Antibody substitutions against an aphid chromo domain-containing protein

The surface covered by this antibody Fv was mostly β-strand, with hydrophobic side chains bordered by acidic loops and a short helix. It belonged to a chromo domain-containing protein from the aphid Macrosiphum euphorbiae.

Target: MSVRENDNTTTPNSETKIMEEILGVTKFDENLTFLVKWANIEEPQIILAEQLNLLYPQKVIKYYEARLRFD

Starting Fv: VH: EVQLVESGAEVKKPGASVKVSCKASGYNFLDSVMTWVRQAPGQGLEWMGWIIPDIGFTNYAQRLQGRVTMTTDTSTSTAYMELRSLRSDDTAVYYCARVRLSRDRGINFYFDPWGQGTLVTVSS VL: DIQMTQSPSSLSASVGDRVTITCRASQSIGYLLNWYQQKPGKAPKLLISAATSLQSGVPSRFSGSGSGTDFTLTISSLQPDDFATYYCQQGSLYNITFGQGTKLEIK

A model of the two together, with the target as the first chain:
Amino acid sequence: MSVRENDNTTTPNSETKIMEEILGVTKFDENLTFLVKWANIEEPQIILAEQLNLLYPQKVIKYYEARLRFD
Amino acid sequence: EVQLVESGAEVKKPGASVKVSCKASGYNFLDSVMTWVRQAPGQGLEWMGWIIPDIGFTNYAQRLQGRVTMTTDTSTSTAYMELRSLRSDDTAVYYCARVRLSRDRGINFYFDPWGQGTLVTVSS
Amino acid sequence: DIQMTQSPSSLSASVGDRVTITCRASQSIGYLLNWYQQKPGKAPKLLISAATSLQSGVPSRFSGSGSGTDFTLTISSLQPDDFATYYCQQGSLYNITFGQGTKLEIK
């Protein structure tokens, strides 16, 4: 999926950004949230997991897969 | 009851550093975000930055980059803000505040409660 | 950065007056706008979150309205306890900014 926020489209979707990395996950006031670094945005942003799961599911899946434990 | 209690007033000389503490109680410190806001005498509120205690990640206001460090001690539920290379225009009341998340028609962050404020006076 | 401009910078009013204070964002912020009251020597106190949501314990004479770039705080019948400085704050964690404040004084 191309990142439309950095395109010169007439109806940009600012929620469609190129993600560099998920820096962490934490609960914030009873909400599961991700801390995300976006391409070309200096400061990381807090985003709800339910939104990130919908918009960037493969990145979220890879993030969780890297942290799975098998006993 | 959620409470934020800050350290006492400080008097500093230009070029020194100050470290203000903010002790939190009444909520889960690790499930929160803490912010610092300052107010020079007779002036408005100036946001300084925030910290996520659970992961230690910080975001500072651009005008303060390089001079401010925010940390936490999760064992004591205490946040710290250190400002270095003090100048006279750093004289202000320094507040900590708990950042809250609202999902009411968008993702909104607001500050409730606030600490009582710490006056830092920088004078030669 | 999203700049927040309050109007007026100060105003004088009498007990019982209807008072409005406005806040304008330099770009659309949806409903991501919060209002605070501050009395001299005290920390700010949250009045309204997300443009319109009145906080618990705040008198019903306070109300908020607006969305996008233009927001209003209204006090329907001014009381002596309401003389204070009022601040708006855009609710983006990334670039938190406050309006410059509106000082409400007794006439």

All structures and binding effects here came from computation, with nothing measured. Antibody residues and substitutions are marked HC (heavy chain) or LC (light chain), and unmarked residues are the target's. Numbering runs sequentially along each chain. Each mutant was built on the best design so far, the baseline, and compared with it.

1. We began in CDR-H3 with HC V99A/R100N. HC Val99 lay against Phe28, and HC Arg100 formed a salt bridge with Asp29. Once these substitutions were in, predicted affinity was far lower. No reliable pose emerged, but losing hydrophobic bulk and a charge pair together could explain the drop.

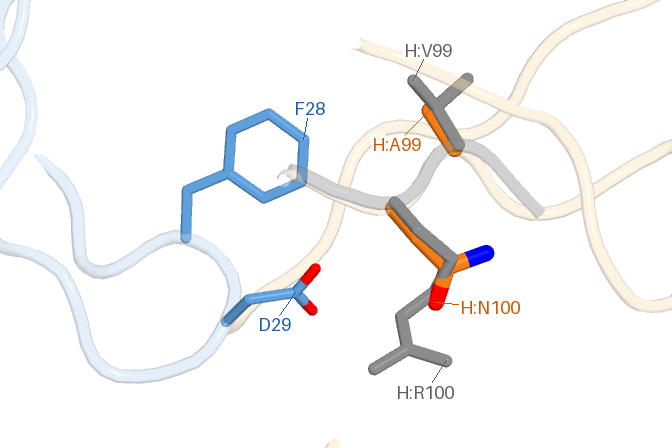
HC V99A/R100N near target Phe28 and Asp29, with old side chains gray, new ones orange and target residues blue. Only one of the repeated predictions is pictured each time, with dashes for its possible hydrogen bonds; a bond that most other predictions lack is treated as absent in the text.

2. In CDR-H2 came HC W50Q/F57L. HC Trp50 grazed Leu35 and Pro44, while HC Phe57 rested on Leu23 and Leu35. With this change, binding was expected to be poorer. The antibody could not be placed with confidence; perhaps this hydrophobic patch needed the broad aromatic rings.

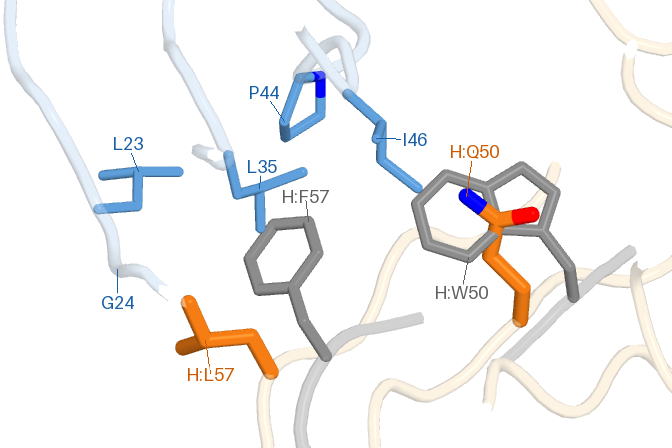
HC W50Q/F57L near target Leu23, Leu35 and Pro44.

3. HC V99K/R100D returned to the valine on Phe28 and the arginine paired with Asp29. For this mutant, predicted binding deteriorated sharply. The pose was uncertain, though an acid facing Asp29 would plausibly be repelled, and lysine is a poor stand-in for a compact hydrophobe.

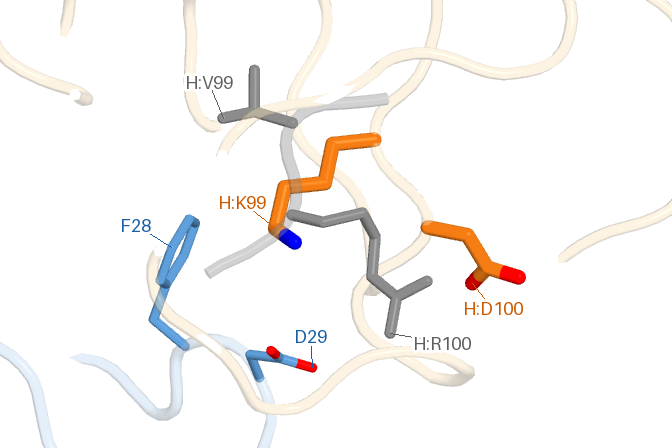
HC V99K/R100D beside target Phe28 and Asp29.

4. HC I55F/R100W put aromatics in place of a CDR-H2 isoleucine touching Leu35 and the arginine at Asp29. Once both were present, computed affinity was much lower. Again there was no trustworthy pose. Tryptophan cannot make a salt bridge, though the phenylalanine may also have fitted badly.

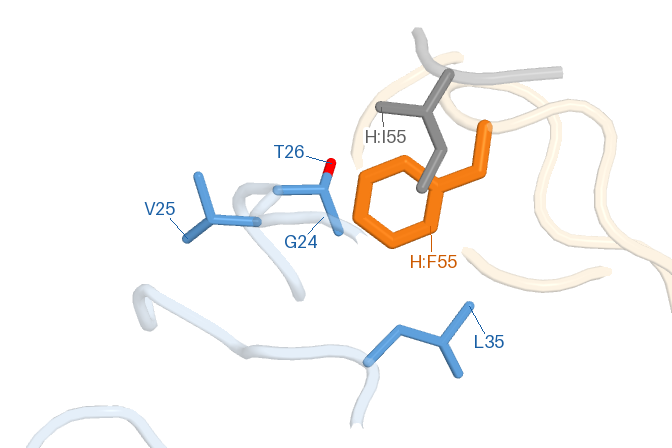
HC I55F with target Gly24, Val25, Thr26 and Leu35.

5. HC R100H with LC L93Y changed Asp29's arginine partner and a CDR-L3 leucine lying on Ile46. Binding was predicted to be poorer. HC His100 hydrogen-bonded to Asp29, and LC Tyr93 packed against Gln45 instead of Ile46. A hydrogen bond may have been only partial compensation for the salt bridge.

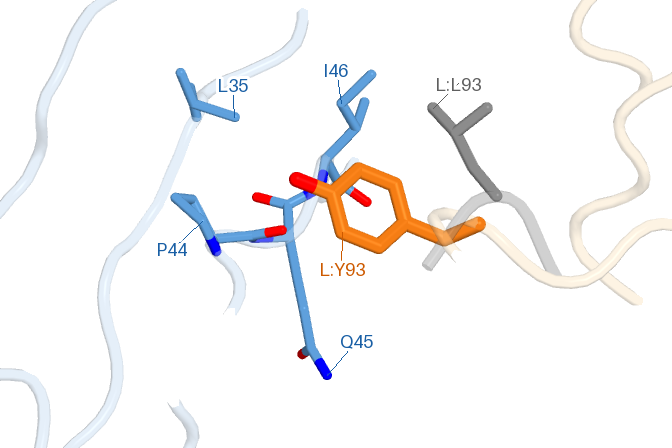
LC L93Y beside target Gln45 and Ile46.

6. HC L101N/F109Y made CDR-H3 more polar. Both old residues touched Phe28; HC Leu101 also bonded to Asp29 through its backbone, and HC Phe109 reached Ile46. For this mutant, modelled binding deteriorated. HC Asn101 added hydrogen bonds to Asn31 and the Phe28 backbone, but HC Tyr109 lost Ile46, and CDR-H2 gave up some packing. The new bonds apparently could not pay for the lost hydrophobic contact.

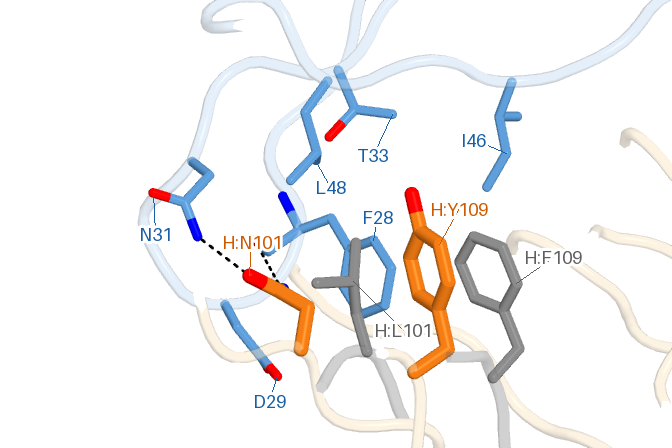
HC L101N/F109Y among target Phe28, Asp29, Asn31 and Ile46.

7. HC V33Y with LC Y94K replaced a CDR-H1 valine on Phe28 and a CDR-L3 tyrosine spanning Ile41, Glu43 and Gln45. With both in the sequence, predicted affinity was far lower. No dependable pose was found, so crowding at Phe28 was only a guess. The starting design remained the baseline.

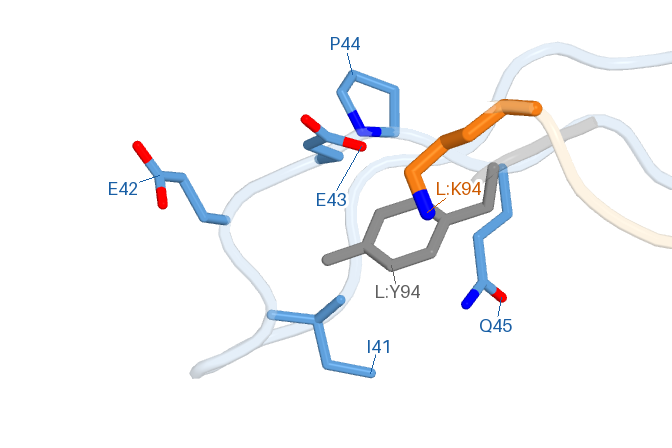
LC Y94K near target Ile41, Glu43 and Gln45.

8. HC R103K/I107Q altered two CDR-H3 residues touching Leu48. HC Arg103 also made a hydrogen bond to Asn31 and a salt bridge to Glu50. Here binding was expected to be better, and the mutant became the baseline. HC Lys103 kept the salt bridge, while HC Gln107 packed on Ile47 and Leu48 and hydrogen-bonded to the backbone of Ile46 and Leu48. An amide suits a strand's exposed backbone, which may explain the gain, although neither substitution was tested alone.

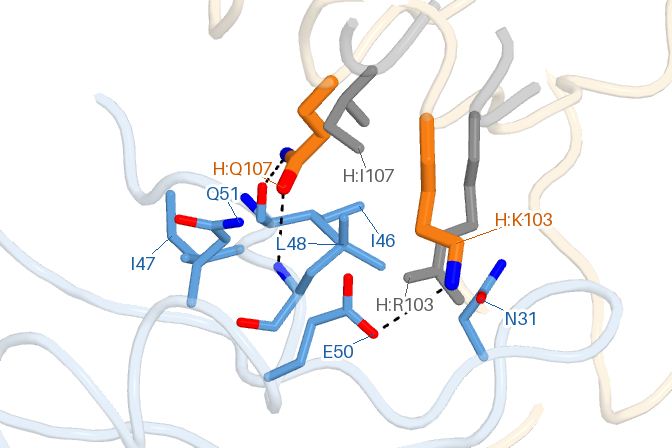
HC R103K/I107Q with target Asn31, Ile46, Ile47, Leu48 and Glu50.

9. HC I52L/Q107F exchanged a CDR-H2 isoleucine on Ile46 and that backbone-binding glutamine. For this mutant, predicted binding deteriorated. HC Leu52 kept Ile46 and added Thr26, while HC Phe107 lay on Leu48, Glu50 and Gln51. The pose shifted, and HC Arg98 lost its own salt bridge to Asp29. The extra packing seemingly did not replace the polar anchors.

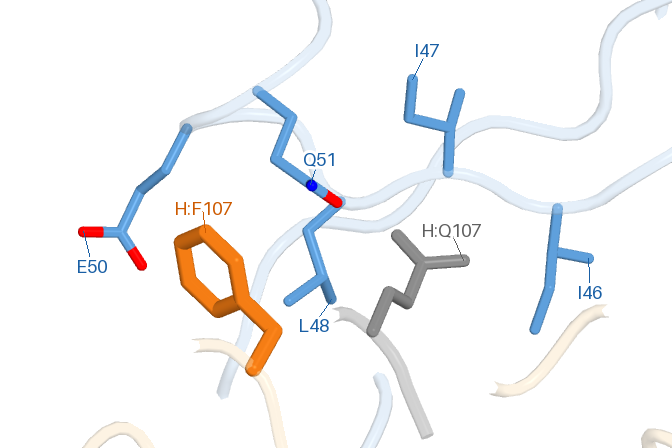
HC Q107F against target Ile46, Leu48, Glu50 and Gln51.

10. HC L30Y/K103L changed a CDR-H1 leucine that brushed Thr26 and Lys27, and the lysine paired with Glu50. Once these were in, computed affinity was lower. HC Tyr30 found no stable contact, and HC Leu103 still touched Asn31 and Leu48 but had no charge for Glu50. That lost pairing probably contributed, as may CDR-H2's loss of contact with Ile46.

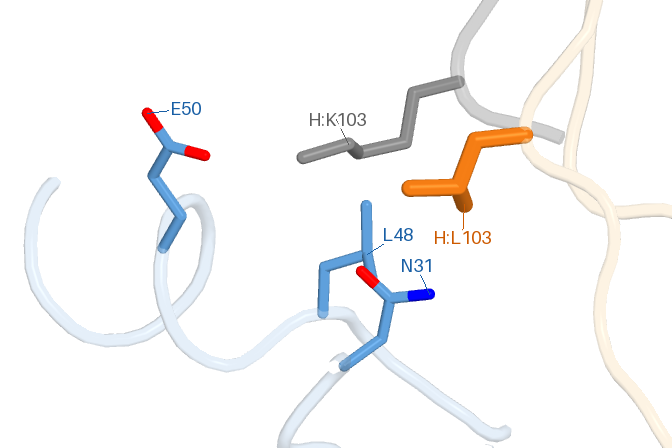
HC K103L near target Asn31, Leu48 and Glu50.

11. Next came HC D31H/I55L. In CDR-H1, HC Asp31 lay against Lys27 and shared a backbone hydrogen bond with Asp29, while HC Ile55 touched Leu35. Binding was predicted to be better, and both were carried into the baseline. HC His31 kept the same contacts, and HC Leu55 spread across Gly24, Thr26 and Leu35. Leucine's shape may have fitted the strand better, or removing an acid near Asp29 may have helped.

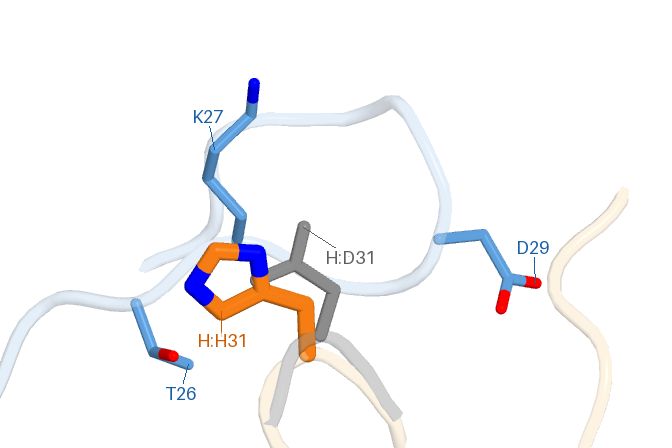
HC D31H with target Thr26, Lys27 and Asp29.

12. HC H31K/F57Y replaced the histidine on Lys27 and the phenylalanine on Leu23 and Leu35. For this mutant, modelled binding deteriorated. HC Lys31 kept the backbone bond but left Lys27, possibly through charge repulsion. HC Tyr57 held its packing and also touched Pro44, while the salt bridge from HC Arg98 to Asp29 disappeared.

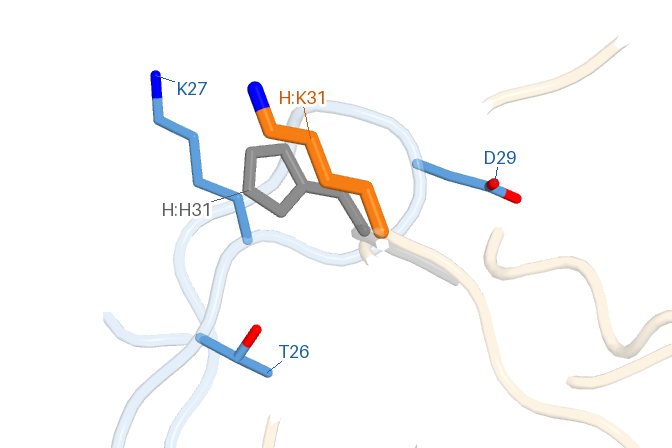
HC H31K beside target Thr26, Lys27 and Asp29.

13. In CDR-L3 came LC Y94M/N95P. LC Tyr94 now touched Ile41 and Gln45, and LC Asn95 had no lasting contact. Once the pair was in, predicted affinity was higher, making this the baseline. LC Met94 packed on Gln45 and bonded to it through its backbone, LC Pro95 met Glu43, and HC Trp50 regained contact with Ile46. Proline may have stiffened the loop in a useful shape, even though LC Asp1 now sat near the like-charged Glu43.

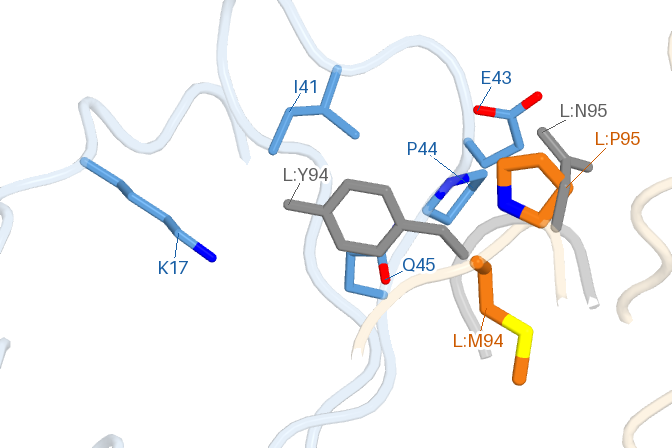
LC Y94M/N95P near target Ile41, Glu43 and Gln45.

14. HC Q107L with LC M94S replaced the glutamine bonded to the Ile46 and Leu48 backbone and the methionine on Gln45. With this change, binding was expected to be far poorer. The pose moved, HC Leu107 touched only Leu48, and LC Ser94 merely skimmed Glu43. Losing both holds on the same strand was the likely cause.

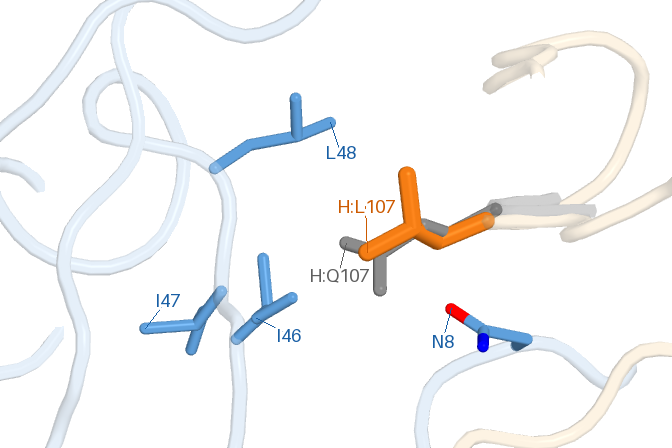
HC Q107L with target Ile46, Ile47 and Leu48, the old binder overlaid on the new pose.

15. HC I52Y/L55R changed the isoleucine on Leu35 and Ile46 and the leucine on Gly24, Thr26 and Leu35. For this mutant, predicted binding deteriorated. HC Tyr52 packed on Thr26, Phe28 and Ile46 and hydrogen-bonded to Thr33, and HC Arg55 bonded to the Val25 backbone. Neither touched Leu35, however, and HC Arg98 lost its salt bridge, which together probably outweighed the new bonds.

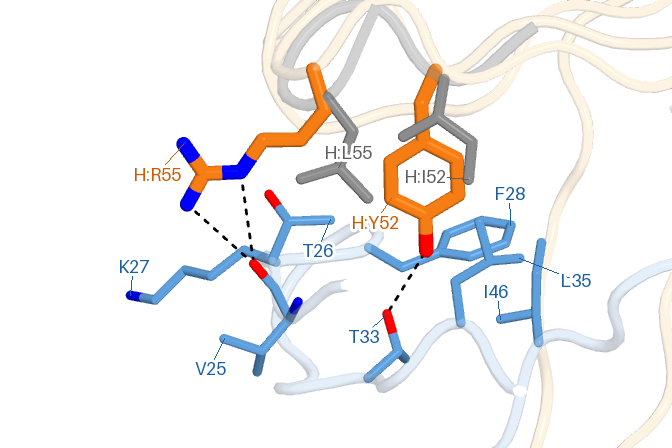
HC I52Y/L55R among target Val25, Thr26, Phe28, Thr33, Leu35 and Ile46.

The best design was therefore mutant 13, carrying HC D31H/I55L/R103K/I107Q and LC Y94M/N95P. Its interface was modelled with confidence, and its predicted binding was far better than at the start.

Final Fv: VH: EVQLVESGAEVKKPGASVKVSCKASGYNFLHSVMTWVRQAPGQGLEWMGWIIPDLGFTNYAQRLQGRVTMTTDTSTSTAYMELRSLRSDDTAVYYCARVRLSKDRGQNFYFDPWGQGTLVTVSS VL: DIQMTQSPSSLSASVGDRVTITCRASQSIGYLLNWYQQKPGKAPKLLISAATSLQSGVPSRFSGSGSGTDFTLTISSLQPDDFATYYCQQGSLMPITFGQGTKLEIK

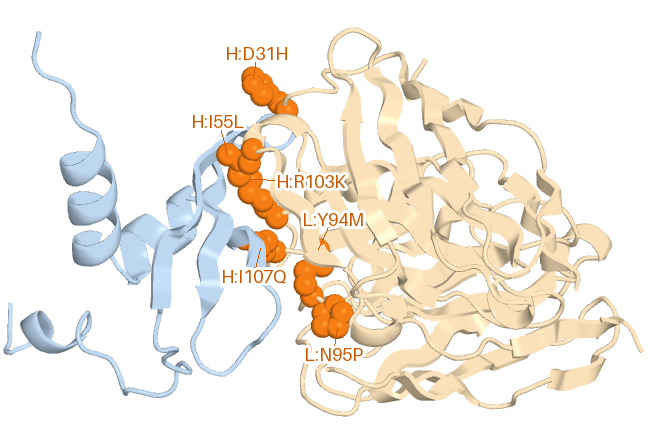
The final complex, with the target pale blue, the antibody pale orange and side chains that differ from the start as orange spheres.

So what did this target want? Substitutions always came in pairs, so each preference is an inference. The predictions favored hydrophobic cover for Phe28, from HC Val33, Val99, Leu101 and Phe109, and for Leu35 and Ile46, from HC Trp50, Ile52, Leu55 and Phe57. Around that core they favored positive charges facing acids: HC Arg98 and HC Arg100 at Asp29, and HC Lys103 at Glu50. Along the strand from Gln45 to Leu48, they favored backbone hydrogen bonds, made by the amide of HC Gln107 and the main chain of LC Met94, with LC Pro95 alongside. They disfavored giving up those charges, putting a hydrophobe at HC 107 or a lysine beside Lys27, and trading the core's packing for polar or bulkier side chains, even when new hydrogen bonds appeared.